Designing a Minibinder for a YbaB/EbfC Family Protein

How does a small protein hold on to a surface where oily and charged side chains lie side by side? That is the problem posed by our target, a YbaB/EbfC DNA-binding family protein from Pseudonocardiaceae. The site is mostly helical, with leucines, methionines and aromatic rings set among acidic groups. A binder has to cover the nonpolar parts without stranding a charge away from water.

Here is the target, which may be one domain of the full protein: MFGEDLSRILDLGDPEEMARRLDELDRKMEQAQASYEQLEQVAEGMRITEVDPAGVTATVNVDGQVTELMTTPQITRLPAEQIGPTILACIVRAQSRIADRYREAAEQTGSDDDMTRHVIESYRQRYPAPEPETPKPDGTRTLKLGQLEDD

And here is the starting minibinder, 94 residues long: SLSAKEENKEAYLSLKRLIEELRENGSGESVDDAIEIIKEFVKALPEIDEEKAEFLEKLLDAIKNNDEIDEEEKIELLIKLAKFLAFIFLVFQR

A model of the two together, with the target as the first chain:
Amino acid sequence: MFGEDLSRILDLGDPEEMARRLDELDRKMEQAQASYEQLEQVAEGMRITEVDPAGVTATVNVDGQVTELMTTPQITRLPAEQIGPTILACIVRAQSRIADRYREAAEQTGSDDDMTRHVIESYRQRYPAPEPETPKPDGTRTLKLGQLEDD
Amino acid sequence: SLSAKEENKEAYLSLKRLIEELRENGSGESVDDAIEIIKEFVKALPEIDEEKAEFLEKLLDAIKNNDEIDEEEKIELLIKLAKFLAFIFLVFQR
């Protein structure tokens, strides 16, 4: 985080060293800022689409807003009380992909700093991945359970 | 909420506008005006705690009172600091 660099500038008390440290911070920030501006352009155009086999297509933007919701006649094969939950699940799955899509965009635009990693984690907390419908094979599950319970 | 997000965006755009004005017309009396605008921006950000705000205000005062650099250099440092604050704000908002 850039906060540590700012603290060191204040501790020095030497005007010339303060100016050099601020120039160093500016160069680091210009690289991050240029990459972040490209990332923001990609993010503003981002569309995350999920298709549910029951006949739902949901599209969300990087802010988690539903920008498109379409159904096919296949949806009418569900009991009426299942149509709403099915649509909602499709939207939630679309939202849960924002973090990974943002991370991919960050990699493509060269944004690889602690601040970008913070944004990605914030998306994961706001739009967590839903529980998988099919559990993972035994190897992965067994290892993770053993480690968590031994703590 | 949407209202809090719109208010944060307006603060960001105001600071961005300050950066552009400093680049176009940044010398002379504008150092004191820029410092006050940046100080008010920092105080308006609820995500920045009081310790970080006081730290940034001390940095602004150190730039203002630096006798080893001229007014144009002070403006350049203020632009760099304002860009840093705008970037931090944008990151915390997302």

All structures here are computed, and whether binding rises or falls is a prediction that no measurement has checked. Each mutant is made from the running best and compared with it. Changes always refer to the binder.

1. We begin with V91S, which swaps a small nonpolar side chain in helix 4 for a hydroxyl. The starting design has no reliable placement on the target, so we cannot say what the valine touches. The change is predicted to be harmful, and we drop it. The mutant's placement is just as uncertain, leaving no contacts to explain the result.

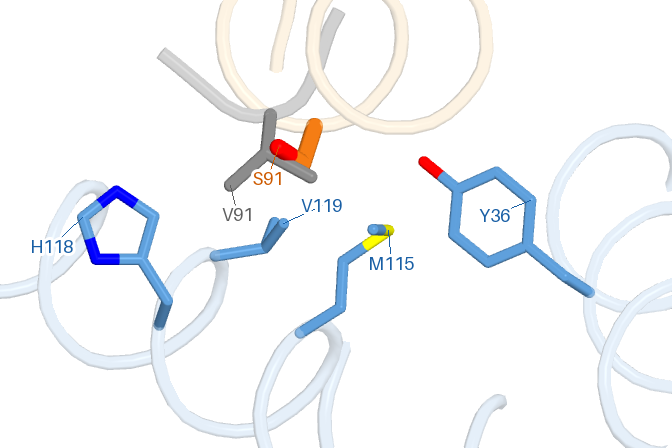
V91S near target Y36, M115, H118 and V119, with the old side chain gray, the new one orange and target residues blue. Each close-up shows one of several predicted models, with close polar atoms joined by dashes; the text goes by what most predictions agree on, which may be fewer bonds.

2. F55V replaces an aromatic ring in helix 3, whose partners are likewise unknown, with a short branched side chain. Predicted binding is about the same, so the starting design stays. With neither version settled on the target, this says little about what the position prefers.

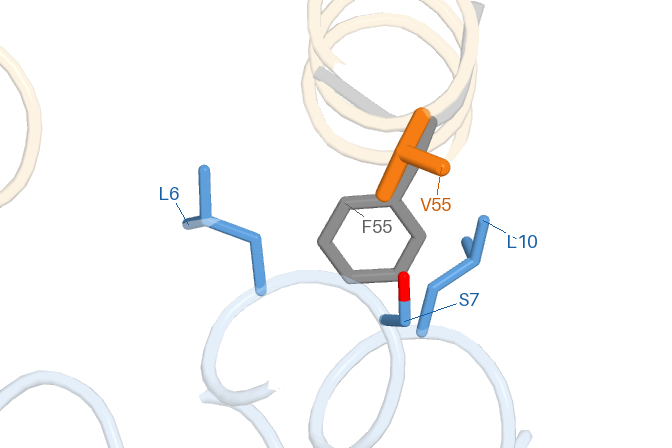
F55V with target L6, S7 and L10.

3. R94Q removes the positive side chain from the binder's last residue, for which we again have no trustworthy contacts. This mutant scores below the running best and is set aside. Losing a cation could matter against an acidic target, but the binding geometry remains too uncertain to tell.

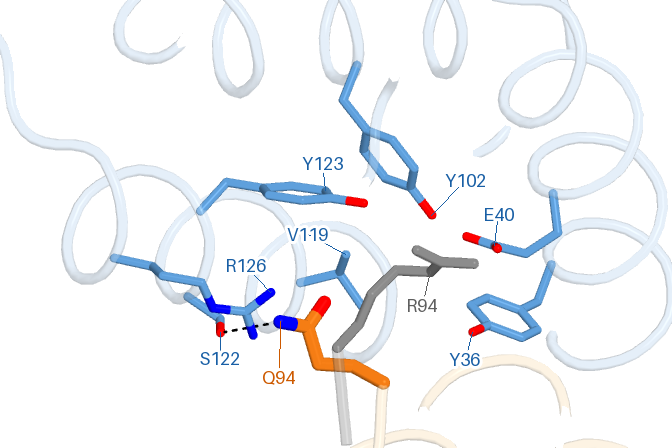
R94Q with target Y36, E40, Y102, V119, S122, Y123 and R126.

4. L77M, in helix 4, exchanges a branched leucine with no assignable partners for a longer, more flexible methionine. Predicted affinity is far higher, and this becomes the running best. The binder now has a credible placement, with M77 resting against target A19 and L22. Methionine may adapt to this nonpolar patch in a way leucine cannot, helping the whole helix to settle.

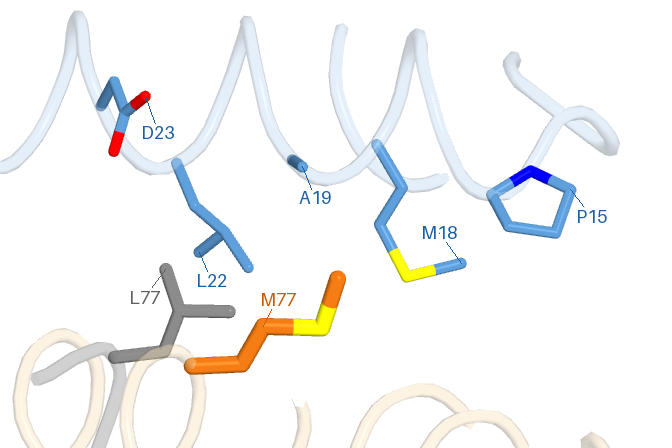
L77M with target P15, M18, A19, L22 and D23.

5. Further along helix 4, binder K83 forms salt bridges with target D26 and E30, and K83R keeps its charge in a bulkier group. The change is predicted to be harmless but no improvement, so lysine stays. Arginine pairs only with D26, while binder L59 loses target I9 and binder F87 loses target F2. Either cation seems adequate here.

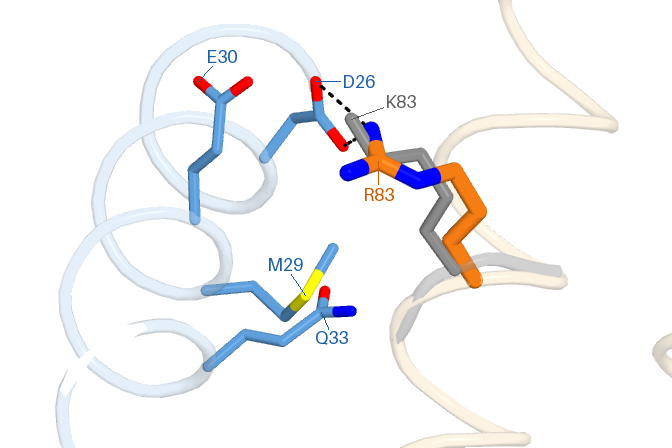
K83R with target D26, M29, E30 and Q33.

6. N66F puts a ring on a loop where the asparagine only grazes target P15. Predicted affinity hardly moves, and we do not keep it. The phenylalanine meets target L12, P15 and M18, and binder I63 and E68 also gain contacts, although binder L59 lets go of target I9. Evidently, touching more of the target need not improve a design.

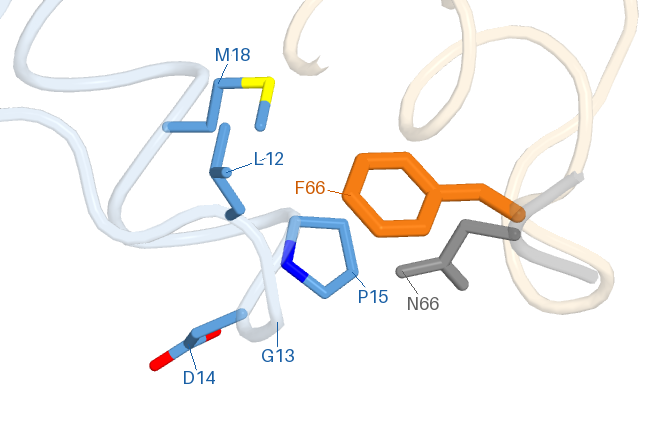
N66F with target L12, G13, D14, P15 and M18.

7. K58Q neutralizes a helix 3 lysine that has no consistent partner on the target. It is predicted to be tolerated, and the running best stands. Glutamine just brushes target L12, and a few nonpolar contacts shift elsewhere. The charge at this position probably contributes little.

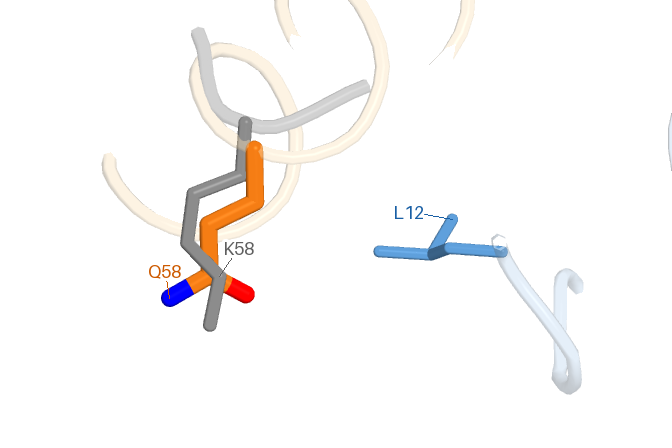
K58Q beside target L12.

8. Binder F84, in helix 4, lies against target F2, L6, L25 and M29. F84L makes it smaller but keeps it nonpolar. The mutant scores level with the running best and is not adopted. Leucine retains F2 and M29, while binder M77 picks up target M18, so the full ring appears dispensable.

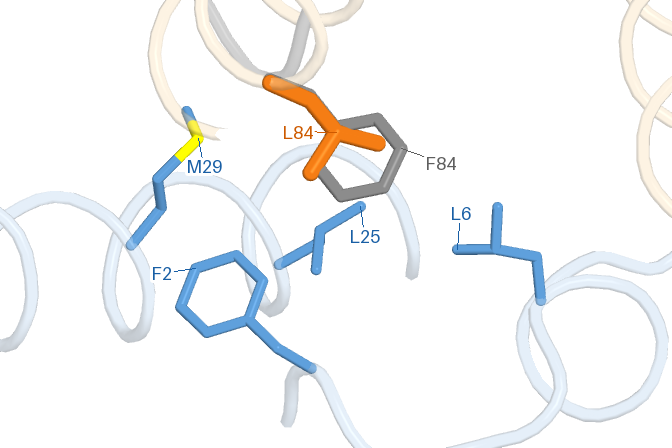
F84L with target F2, L6, L25 and M29.

9. E54N takes a negative charge off helix 3, at a residue making no lasting contact with the target. Predicted binding is essentially unchanged, and we keep the glutamate. Asparagine finds no partner either, which suggests that this position lies outside the interface.

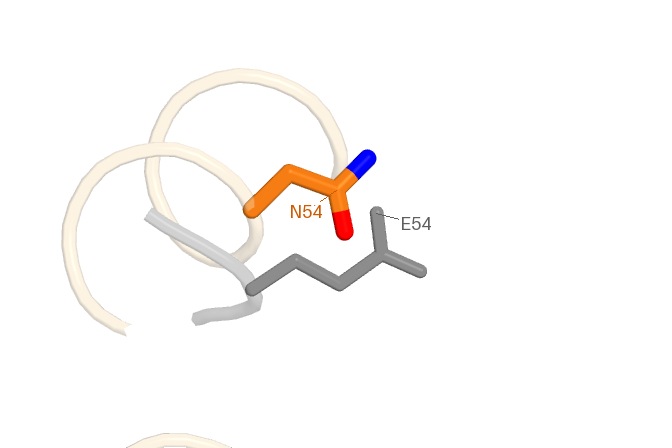
E54N, with no target residue close enough to draw.

10. F87Y adds a hydroxyl to a helix 4 ring that touches target F2, A32, Q33, Y36 and M115. The change is predicted to be neutral, so phenylalanine remains. Tyrosine trades F2 for M29 and keeps the other partners, while binder F55 gains target I9 and L12. The shared ring presumably does the work, since the hydroxyl shows no hydrogen bond to the target.

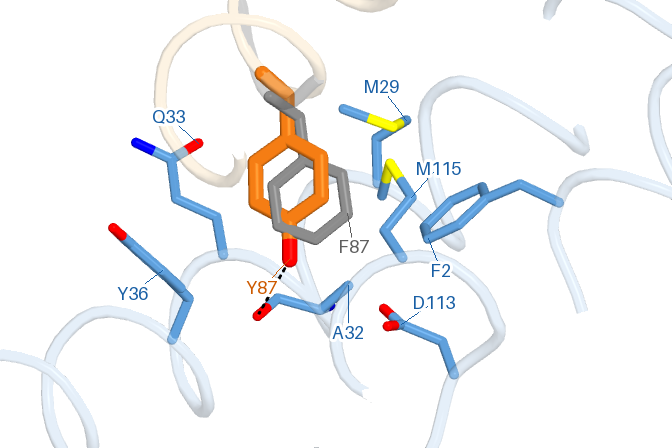
F87Y with target F2, M29, A32, Q33, Y36, D113 and M115.

11. Binder K80, also in helix 4, leans on target L22 and D26 and forms a salt bridge with D23. K80V shortens it and removes the charge. Predicted affinity stays about where it was, and the running best is unchanged. Valine still touches L22 and D26 without the bridge, so the lysine's carbon chain may matter more than its charged tip.

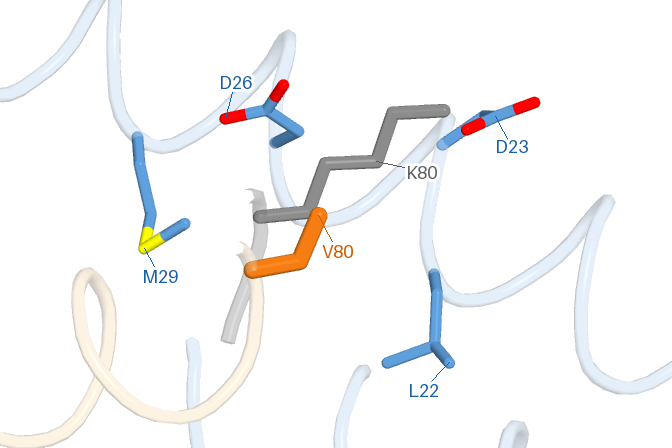
K80V with target L22, D23, D26 and M29.

12. L59H introduces a polar ring into helix 3, where the leucine nestles against target I9, L10 and M18. Predicted binding is weaker, so leucine stays. Histidine donates a hydrogen bond to the backbone of target L10 and touches L10, D11 and L12, but it leaves I9 and M18. Despite some gains elsewhere, helix 4 loses contacts with target F2, L22 and Y36. The new hydrogen bond probably cannot repay the disturbed nonpolar fit.

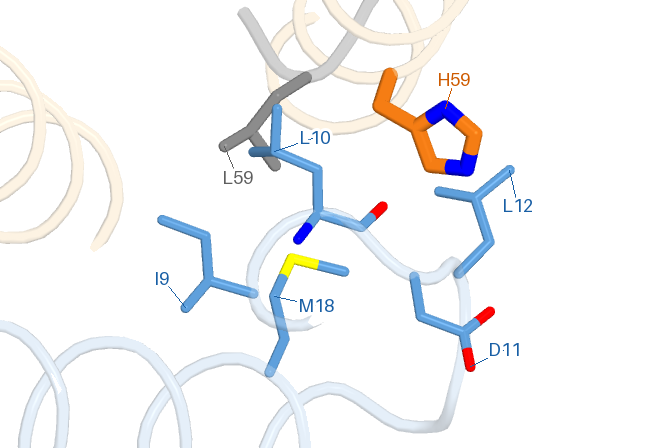
L59H with target I9, L10, D11, L12 and M18.

13. F84L/F92Y makes two changes in helix 4. Binder F84 touches target F2, L6, L25 and M29, while binder F92 touches M115, H118 and V119. The pair is predicted to be advantageous and becomes the running best. L84 now meets only M29, and Y92 keeps the same partners. Binder I48 gains target H118, while binder L81 loses target L22. Since F84L alone made no difference, the benefit may come from the tyrosine or from the combination, but F92Y is untested alone and the contacts offer no clear explanation.

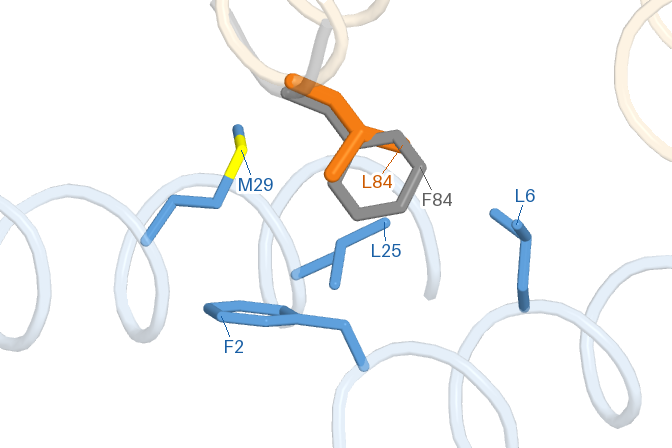
The F84L change with target F2, L6, L25 and M29.

14. L56V shortens a helix 3 leucine that touches target L6. This is predicted to be damaging, and we discard it. Valine makes no sustained contact, and neighboring binder F55 loses L6 as well. Valine is probably too short to span the gap, and its branching close to the backbone also suits a helix less well.

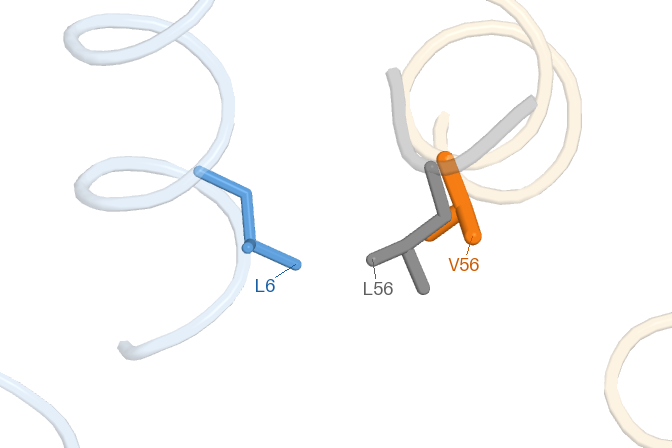
L56V beside target L6.

15. F55L revisits helix 3, where the phenylalanine now lies against target L6 and L10. The change is predicted to be helpful, giving us a new running best. Leucine keeps both partners and adds target G3 and S7. Binder L81 regains target L22, though binder L59 loses target M18 and binder D49 approaches the similarly charged target D114. Leucine may simply fit this helical face more snugly. The valine tried earlier brought no gain, but it is shorter and was tested before the binder had a settled placement.

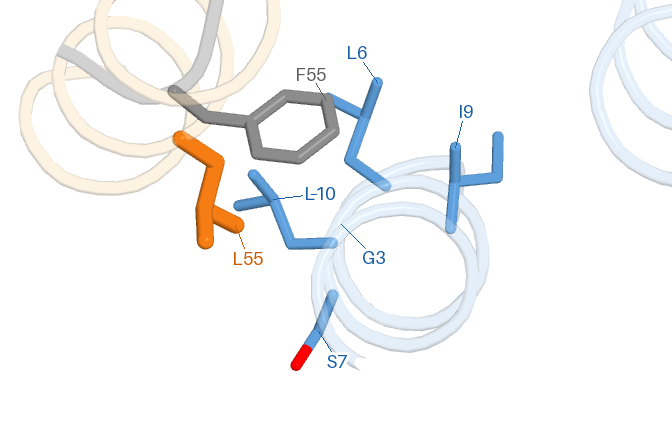
F55L with target G3, L6, S7, I9 and L10.

16. I48T puts a hydroxyl on a loop residue that rests against target H118. The mutant scores about the same as the running best, so isoleucine stays. Threonine hydrogen-bonds to H118, and binder P46 and R94 gain contacts, while binder Q93 loses its hydrogen bond to target Y36. These exchanges may roughly cancel.

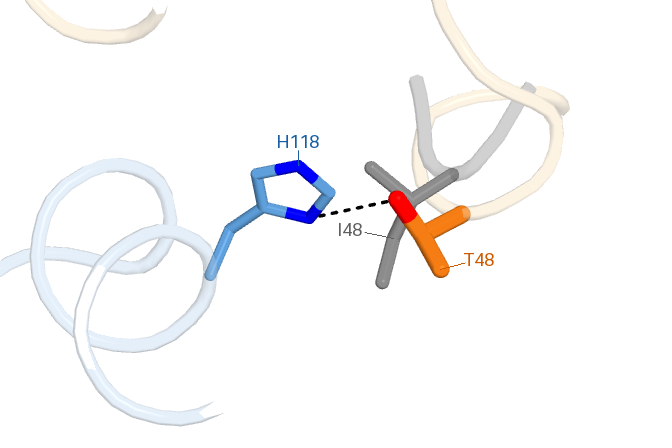
I48T beside target H118.

17. Y92V replaces the helix 4 ring that covers target M115, H118 and V119 with a small branched side chain. Predicted affinity is lower, and tyrosine is retained. Valine still reaches H118 and V119 but misses M115, and binder Q93 loses its hydrogen bond to target Y36. This patch seems to need the reach that phenylalanine and tyrosine both provide.

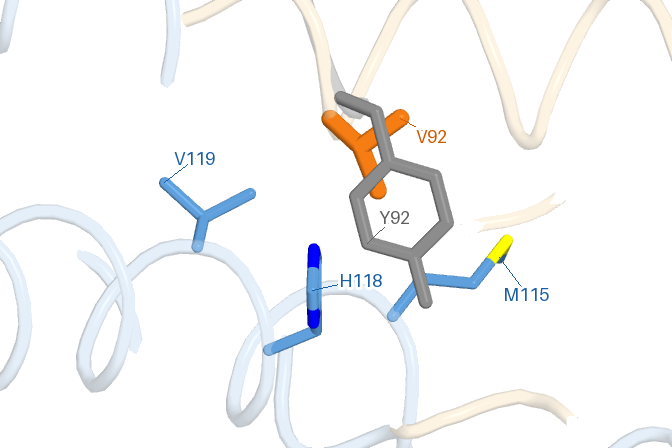
Y92V with target M115, H118 and V119.

The best design overall is mutant 15, which carries F55L/L77M/F84L/F92Y. It scores far above the starting design, and its interface is predicted with confidence.

Its sequence is: SLSAKEENKEAYLSLKRLIEELRENGSGESVDDAIEIIKEFVKALPEIDEEKAELLEKLLDAIKNNDEIDEEEKIEMLIKLAKLLAFIFLVYQR

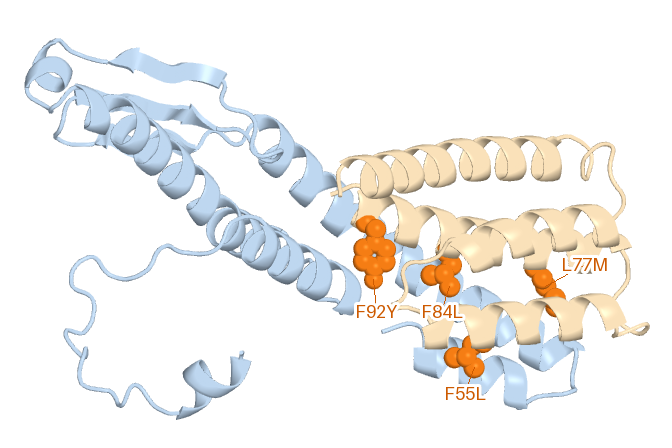
The final complex, with the target pale blue, the binder pale orange and side chains that differ from the start shown as orange spheres.

So what does this target want? The predictions favor a long nonpolar face on binder helix 4. Methionine at 77, the source of the largest predicted gain, covers target M18, A19 and L22. Leucine is enough at 84, against target F2, L6 and M29. Either ring tested serves at 87, beside target Y36 and M115, and 92 favors an aromatic side chain over target M115, H118 and V119. On helix 3, the preference is for leucines at 55, 56 and 59, facing target L6, I9 and L10.

Binder K80 and K83 meet the acidic target D23, D26 and E30, though valine is tolerated at 80 and arginine at 83. Binder V91 touches target Y36 and M115, and binder R94 pairs with target E40 and D63. Both look worth keeping, although they were tested only while the binder's placement was uncertain. Positions 48, 54, 58 and 66 accept the alternatives tried without benefit. The predictions argue against shortening 56 or 92 to valine, and against giving up the nonpolar fit at 59 for a polar ring, even one that brings a hydrogen bond.